# Designing a minibinder against a Spirochaetales FMN-binding protein

The target is a pyridoxamine 5'-phosphate oxidase-related FMN-binding protein from Spirochaetales.

Target sequence: MESAEFIGKIERLISASKVGLLTTVDAEGYPHNRWMTPTMIKDRPNFIYAITAPNSRKAEQIRNHSQVEWTFQSTVLNEVISVKGRAVLVGDPELKSEVMEAIGPHLQIFWKVNEDSRNVVVIETEIEAVSCFYPMKNERFYREVK

Starting binder sequence: GEEEREEAEEEVVRLMRQLERVVEAAESSGSSSSATRAEIRALMRAIIRPLEIIYGGDPELVAFQLAFINQFVDEEVVSEEISLFKARAAARAQ

The predicted pose of the binder on its target:
């Protein structure tokens, strides 16, 4: 299974389920996870993007420990994709605009509530390895993307 | 209809502003109490129904809206409520 095929599977799950689970590691080495709204950008296929408040717990953890895992699941759990990656927080205004645009079509209600969209940073995760698990078939595939 | 959708949107906006105030108060105190977590849980549960009205019961879009809250509120209880919603939606699909 080629790297591009794994990237396509991630894109498909993000499009279908819209959410992913991000696991970060705290300073003591313990994992923390939470549901997030990830997106991908066509010109940057090996990256997963999300946003966060810059002073959030997840942002602090990423600053101190860049290794993260994203988990994507189909609604009925017939496909589970785990992504090992390295995350950085990026404040670049052009990247922030691109990420917000990619997420934005589904955010109209939040535009009414949260006018402080300038107070976010981008989580940029470089994909290092992908694991696909198909529980109903008991099939597992793995690929290092580098 | 349209009137029901508009009422649902207004309700979501109101609940989101209330949630924002709860989180800001907790951050000012430097801690998240069990009372604060219970209040967040109640607000998360209250937001689900109007979101379902707005998005025609599409569970993936509702989960997306709930998860977007978690970009700004990094509380374990928010993810617990999202997981519960997703589990209930999956059970209905069977």
């Amino acid at each position: 299974m080629e790297s591009a095929e794994f990237i396509g599977k991630i894109e498909r799950l993000i499009s279908a389920s819209k959410v992913g689970l991000l696991t970060t590691v705290d300073a003591e080495g313990y994992p923390h996870n939470r549901w997030m709204t990830p997106t991908m950008i066509k010109d940057r296929p090996n990256f997963i993007y999300a946003i966060t408040a810059p002073n959030s717990r997840k942002a602090e953890q990423i600053r101190n420990h860049s290794q993260v895992e994203w988990t994507f699941q189909s609604t009925v759990l017939n496909e589970v994709i785990s992504v090992k990656g390295r995350a950085v927080l990026v404040g670049d205004p052009e990247l922030k605009s691109e990420v917000m645009e990619a997420i934005g079509p589904h955010l109209q209600i939040f535009w009414k509530v949260n006018e402080d969209s300038r107070n976010v940073v981008v989580i940029e995760t470089e994909i290092e390895a992908v694991s696909c698990f198909y529980p109903m078939k008991n099939e597992r595939f793995y690929r290092e993307v580098k | 209809g349209e009137e029901e959708r508009e009422e649902a949107e207004e309700e979501v906006v109101r609940l989101m502003r209330q949630l924002e105030r709860v989180v800001e108060a907790a951050e000012s105190s430097g801690s998240s109490s069990s009372a604060t977590r219970a209040e967040i849980r109640a607000l998360m549960r209250a937001i689900i129904r109007p979101l379902e009205i707005i998005y025609g019961g599409d569970p993936e879009l509702v989960a997306f809206q709930l998860a977007f809250i978690n970009q700004f509120v990094d509380e374990e209880v928010v993810s617990e409520e999202i997981s519960l919603f997703k589990a209930r939606a999956a059970a209905r699909a069977q």

All structures here, and all verdicts on whether binding rises, falls or holds, are computed rather than measured.

## 1. p.Phe68Ile and p.Ser79Thr

In the binder, Phe68 on helix 3 rests against target Thr37, Ile51, Leu107 and Phe110. Ser79 on helix 4 touches target Arg34 and hydrogen-bonds to the Trp35 backbone.

Computed binding goes up from the start, and this variant becomes the working design. Ile68 keeps target Leu107 and Phe110, while Thr79 keeps Arg34 without the hydrogen bond. A smaller hydrophobe may suit position 68, but neither replacement is tested alone.

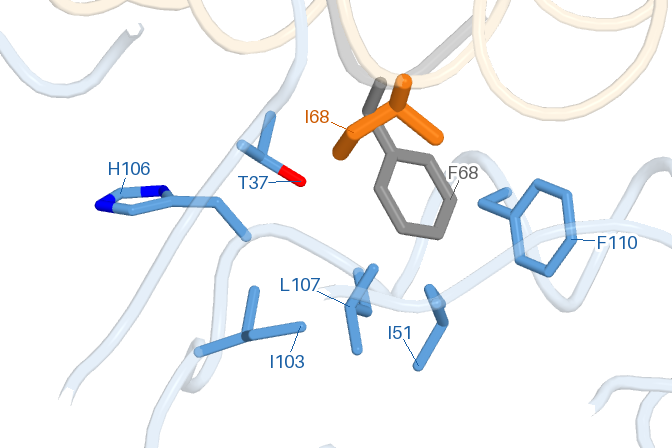
Replacement p.Phe68Ile, with the old side chain gray, the new one orange and target residues, including Leu107 and Phe110, blue. These views use one predicted model apiece and draw its polar contacts as dashes; only those that persist from model to model count as bonds in the text.

## 2. p.Glu9Leu

Binder Glu9, on helix 1, forms a salt bridge with target Lys112. With leucine there, computed binding is about the same, so the working design stands. Leu9 leans on target Ile109 instead, and this nonpolar contact may offset the lost charge pair.

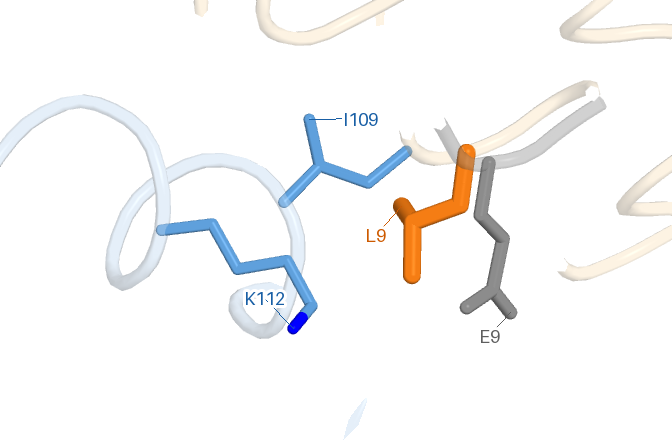
Replacement p.Glu9Leu beside target Ile109 and Lys112.

## 3. p.Met16Ala

This replacement trims a helix 1 methionine that lies against target Val113. Computed binding holds steady, and the working design keeps Met16. Alanine still reaches Val113, suggesting that the longer side chain adds little here.

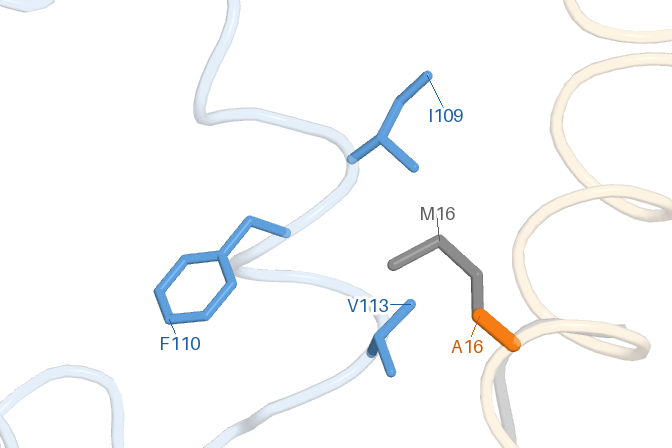
Replacement p.Met16Ala near target Ile109, Phe110 and Val113.

## 4. p.Arg17Lys

From helix 1, binder Arg17 hydrogen-bonds to the backbone of target Lys112. Lysine sends computed binding up and joins the working design.

Lys17 keeps the positive charge but settles against target Val113. Elsewhere, binder Ala67 gains packing with target Val19, and binder Gln71 with target Thr37, so the benefit may come partly from better seating of helix 3.

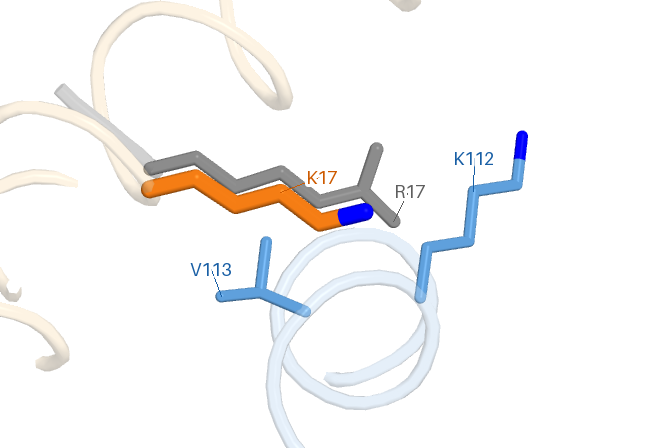
Replacement p.Arg17Lys with target Lys112 and Val113.

## 5. p.Glu60Val

Binder Glu60, on helix 3, hydrogen-bonds to target Thr75. Computed binding goes down with valine, which is not kept.

Val60 touches target Ser17 and Lys18, but its side chain cannot hydrogen-bond. Binder Gln71 also loses its bond to the target's Thr37 backbone. This polar patch probably prefers a longer, polar partner.

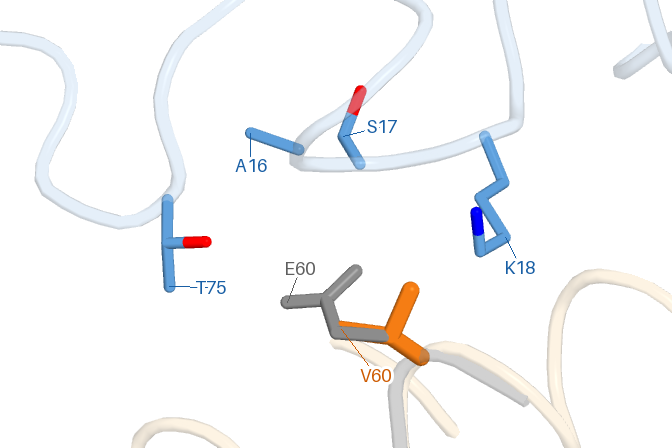
Replacement p.Glu60Val among target Ala16, Ser17, Lys18 and Thr75.

## 6. p.Ser83Leu

On helix 4, binder Ser83 makes a hydrogen bond with target Trp35. Leucine takes computed binding far down, so serine stays.

Leu83 contacts the tryptophan without that bond, and binder Asp74 loses its packing against target Lys58. Although leucine often suits an aromatic neighbor, this spot appears to need a small polar group.

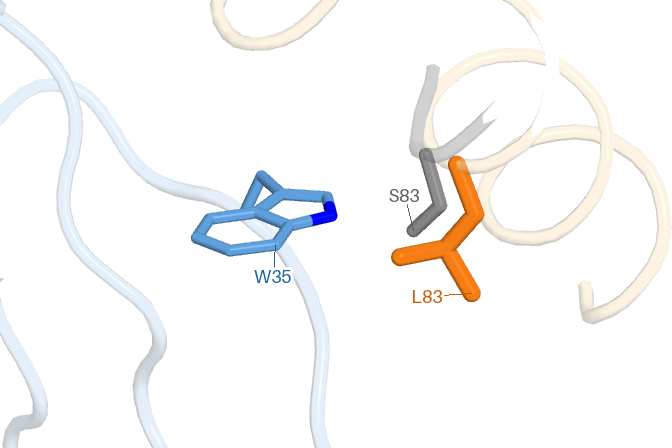
Replacement p.Ser83Leu next to target Trp35.

## 7. p.Ala67Gln and p.Gln71Ile

Both positions are on binder helix 3. Ala67 nestles against target Val19, Trp35 and Met36. Gln71 touches target Met36, hydrogen-bonds to Thr37, and uses its backbone to bond with Thr52 and Lys58.

Computed binding goes down sharply, and the pair is dropped. Gln67 loses target Met36, while Ile71 shifts to target Ile51, Thr52 and Ala53, giving up the Thr37 bonds. Crowding at 67, lost polar pairing at 71, or both could be responsible.

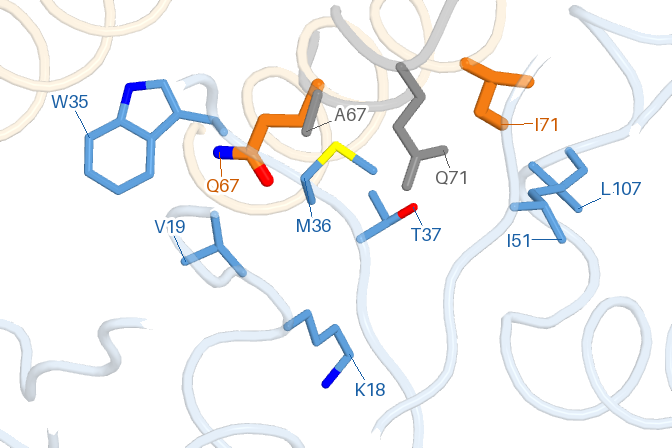
Replacements p.Gln71Ile and p.Ala67Gln with target residues including Val19, Trp35, Met36 and Thr37.

## 8. p.Glu60Gln, p.Ala63Gly and p.Thr79Asp

On binder helix 3, Glu60 bonds to target Thr75 and Ala63 grazes target Val19. Thr79 on helix 4 contacts target Arg34.

The variant brings computed binding a long way down and is set aside. Gln60 and Gly63 preserve the old contacts, and Asp79 even adds a bond to the target's Trp35 backbone, so local contacts explain little. Binder Ala67 does lose target Val19 and Met36, perhaps because glycine loosens helix 3.

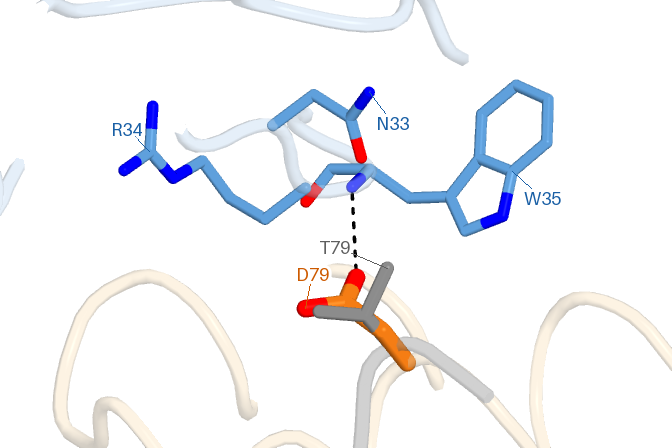
Replacement p.Thr79Asp alongside target Asn33, Arg34 and Trp35.

## 9. p.Glu20His and p.Ala63Gly

Binder Glu20, on helix 1, hydrogen-bonds to target Asn114, while binder Ala63 only skims target Val19. Computed binding goes down steeply, and neither replacement is kept.

His20 loses the bond and merely brushes target Val113 and Asn114, while Gly63 remains at the fringe of the interface. Glycine's poor helix propensity could explain both this result and the previous one, though its effect is not isolated.

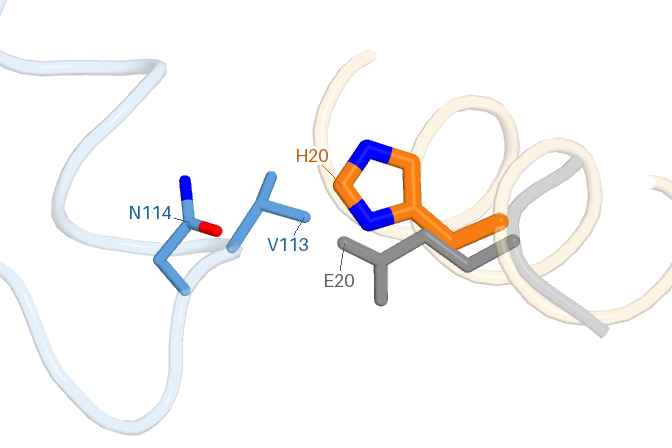
Replacement p.Glu20His near target Val113 and Asn114.

## 10. p.Phe72Tyr, p.Asp74Ala and p.Glu75Pro

Binder Phe72, on helix 3, sits among target Ile51, Thr52, Ala53, Phe110 and Val120. In the following loop, Asp74 forms salt bridges with target Arg34 and Lys58, and Glu75 just reaches target Arg57.

Computed binding goes far down, leaving the working design unchanged. The variant cannot be placed reliably, so its contacts are unknown. A buried hydroxyl, missing salt bridges and a proline-constrained loop are all plausible causes.

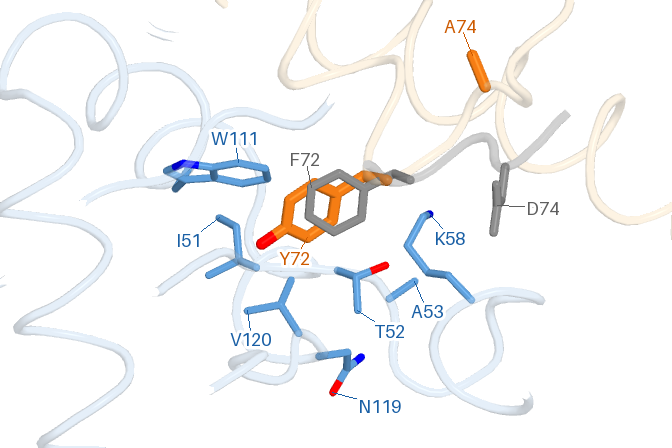
Replacements p.Phe72Tyr and p.Asp74Ala with target residues including Ile51, Lys58 and Val120.

## 11. p.Lys17Thr and p.Asn70Leu

Binder Lys17 lies against target Val113. Asn70, on helix 3, touches target Arg34 and Trp35 and hydrogen-bonds to the latter's backbone.

Together the replacements move computed binding down, and both are discarded. Neither new residue holds a consistent target contact. Threonine may be too short, and leucine lacks the amide that suits an exposed backbone.

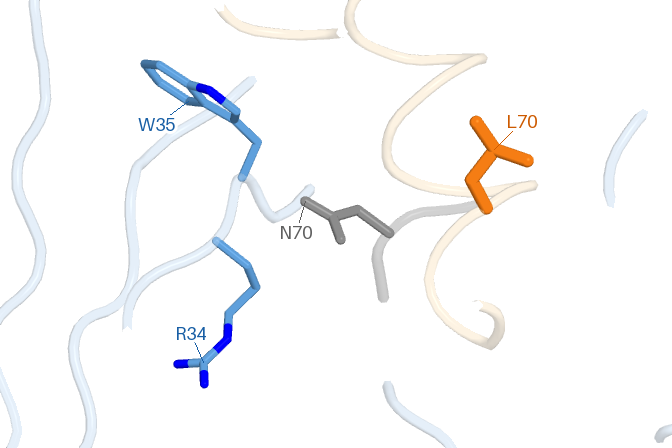
Replacement p.Asn70Leu beside target Arg34 and Trp35.

## 12. p.Ala67Gly, p.Ile68Glu and p.Asp74Ser

Binder Ala67 contacts target Val19, Trp35 and Met36, and its neighbor Ile68 meets target Leu107 and Phe110. The binder's loop residue Asp74 pairs with target Arg34 and Lys58.

Computed binding is down by a wide margin, and the variant is dropped. No dependable bound arrangement emerges. Chemically, it risks loosening the helix, burying a charge in a hydrophobic patch and removing salt bridges all at once.

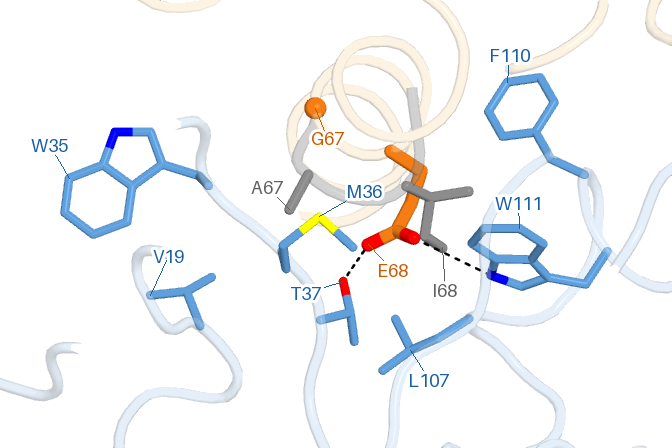
Replacements p.Ile68Glu and p.Ala67Gly with target residues including Val19, Trp35, Leu107 and Phe110.

## 13. p.Tyr55Ala, p.Glu75Leu and p.Lys86Ser

Binder Tyr55, on helix 2, lightly touches target His106 and Ile109. Glu75 in the binder's loop grazes target Arg57, and Lys86 on helix 4 lies against target Trp35.

Computed binding goes down, so none is carried forward. Leu75 stays marginal, while Ala55 and Ser86 have no lasting target contact. Lost packing on target Trp35 is a reasonable suspect, although binder Gln65 also loses its bond to target His106.

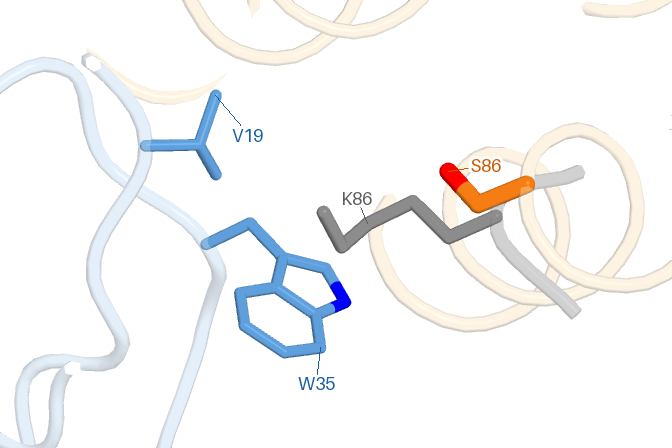
Replacement p.Lys86Ser near target Val19 and Trp35.

## 14. p.Phe64Leu and p.Gln65Leu

On binder helix 3, Phe64 touches target Lys18, Thr37, Ile103 and His106, and Gln65 hydrogen-bonds to the target's His106 backbone. The two leucines drive computed binding far down and are not adopted.

Leu64 retains only target Lys18 and His106, and Leu65 scarcely reaches target His106 and Ile109. The missing hydrogen bond may matter, but its effect cannot be separated from the altered packing.

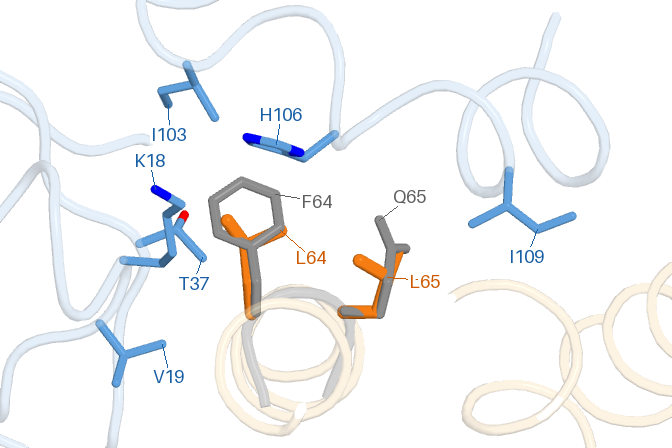
Replacements p.Phe64Leu and p.Gln65Leu with target residues including Lys18, Ile103 and His106.

## 15. p.Ile82Asn

Binder Ile82, on helix 4, rests on target Trp35. With asparagine, computed binding goes down heavily, and the working design is unchanged.

The variant's placement on the target is uncertain. Since this lone replacement swaps hydrocarbon for an amide of broadly similar size, the tryptophan probably needs a nonpolar partner here.

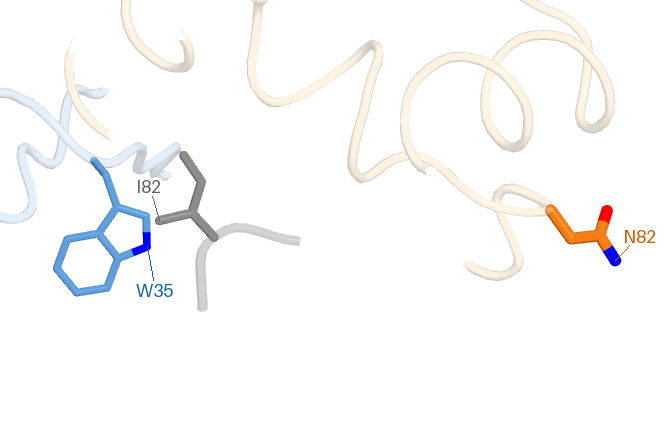
Replacement p.Ile82Asn beside target Trp35, with the variant overlaid on the earlier design's pose.

## 16. p.Val13Ile, p.Glu20Lys and p.Leu61Glu

On binder helix 1, Val13 touches target Lys112 and Val113, and Glu20 bonds to target Asn114. Leu61 on helix 3 contacts target Lys18 and His106.

Computed binding is essentially level, and the working design stands. Ile13 keeps the same partners, Lys20 loses the bond, and Glu61 gains a salt bridge to target Lys18 and a hydrogen bond to His106. Gains and losses may cancel, or these positions may simply be tolerant.

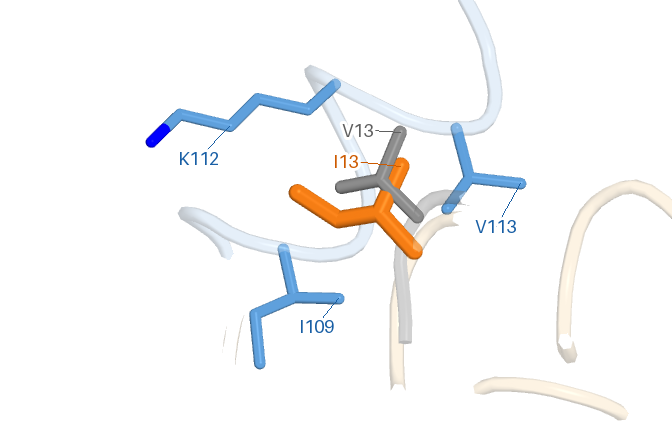
Replacement p.Val13Ile with target Ile109, Lys112 and Val113.

## 17. p.Phe64Ile, p.Ile82Val and p.Lys86Leu

Binder Phe64 spans target Lys18, Thr37, Ile103 and His106, while Ile82 and Lys86 on helix 4 both meet target Trp35. Computed binding goes up, and all three replacements enter the working design.

Ile64 keeps target Lys18 and His106, Val82 stays on target Trp35, and Leu86 reaches both Trp35 and Val19. Binder Gln71 gains a backbone-to-backbone bond with target Trp35, while binder Glu60 lets go of target Thr75. Better hydrophobic cover around the tryptophan is plausible, though no single replacement can take the credit.

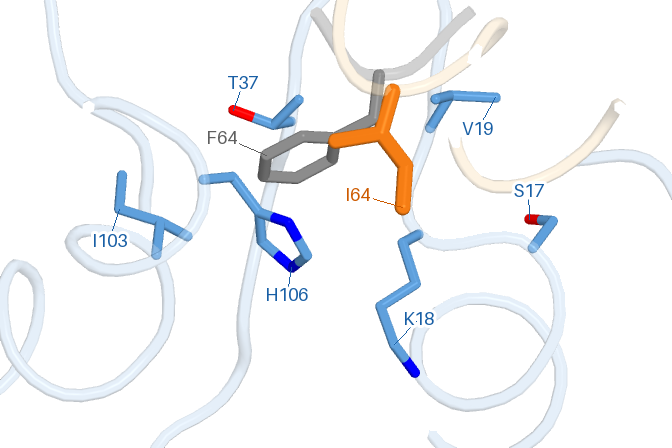
Replacement p.Phe64Ile among target residues including Lys18, Thr37, Ile103 and His106.

## 18. p.Asn70Gln

Binder Asn70 contacts target Arg34 and Trp35 and bonds to the Trp35 backbone. Lengthening it by one methylene sends computed binding far down, so asparagine stays.

Gln70 keeps the hydrogen bond but no longer packs against the tryptophan, and binder Gln71 loses its backbone bond to that residue. The longer side chain likely disturbs a close fit against the target strand.

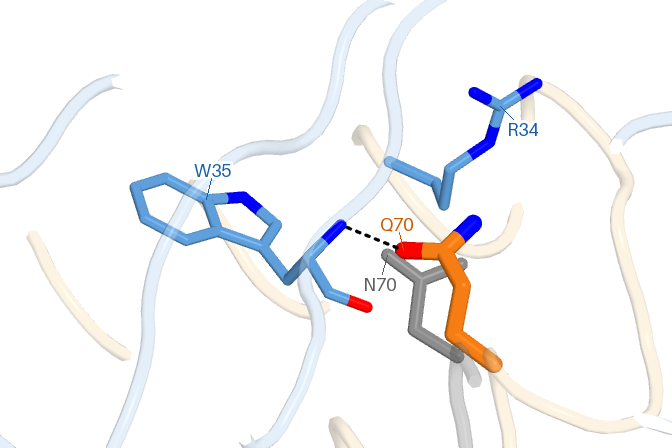
Replacement p.Asn70Gln next to target Arg34 and Trp35.

## 19. p.Val13Ile and p.Glu60Lys

Binder Val13 touches target Lys112 and Val113, while binder Glu60 now only brushes target Ala16, Ser17 and Lys18. Computed binding hardly moves, and neither replacement is kept.

Ile13 preserves its contacts, and Lys60 lies against target Ser17 and bonds to the Ala16 backbone. With the bond to target Thr75 already gone, a long polar residue of either charge seems acceptable.

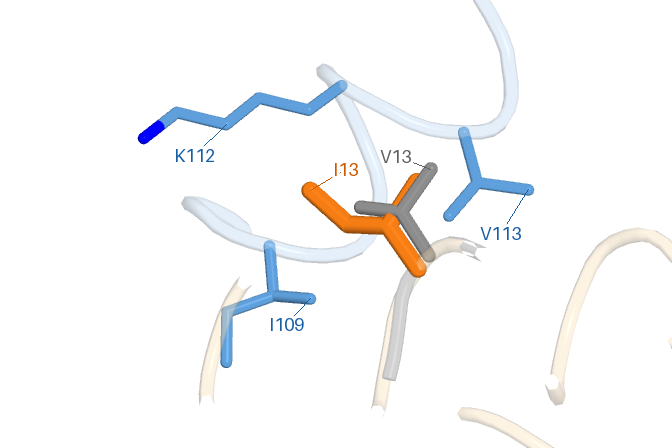
Replacement p.Val13Ile near target Ile109, Lys112 and Val113.

## The final design and what the target wants

Variant 17 is the best overall, with computed binding far above the start and a confidently predicted interface. It carries p.Arg17Lys, p.Phe64Ile, p.Phe68Ile, p.Ser79Thr, p.Ile82Val and p.Lys86Leu.

Final sequence: GEEEREEAEEEVVRLMKQLERVVEAAESSGSSSSATRAEIRALMRAIIRPLEIIYGGDPELVAIQLAIINQFVDEEVVTEEVSLFLARAAARAQ

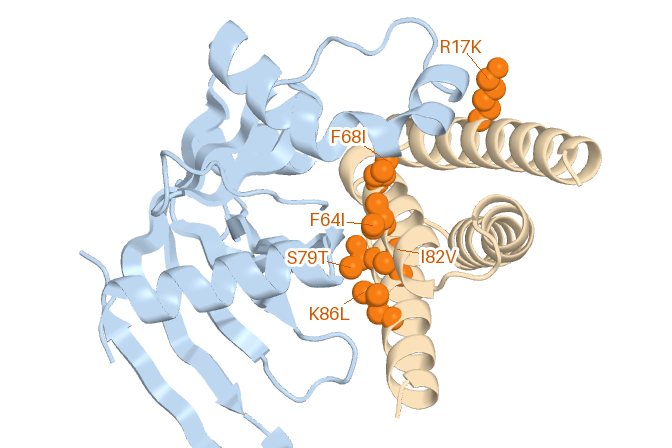
The whole final complex, with the target pale blue, the binder pale orange and side chains that differ from the start as orange spheres.

The predictions most clearly favor a close fit around target Trp35. Single replacements support asparagine at binder position 70, a nonpolar residue at 82 and a small hydrogen-bonding serine at 83. Leucine at 86 and threonine at 79 fit too, on evidence from combined replacements.

Along binder helix 3, combined variants favor isoleucine at 64 and 68, facing target His106, Leu107 and Phe110. They also support keeping alanine at 63 and 67, glutamine at 65 and 71 for hydrogen bonds, and phenylalanine at 72. In the next loop, Asp74 complements target Arg34, Arg57 and Lys58. Lysine is preferred at binder position 17 and a polar residue at 60, while 9, 13 and 16 appear more forgiving.

The predictions argue against extra bulk at 70 or 83 and a polar residue at 82. Less directly, they disfavor glycine in helix 3, charge at 68 and removal of the acid at 74.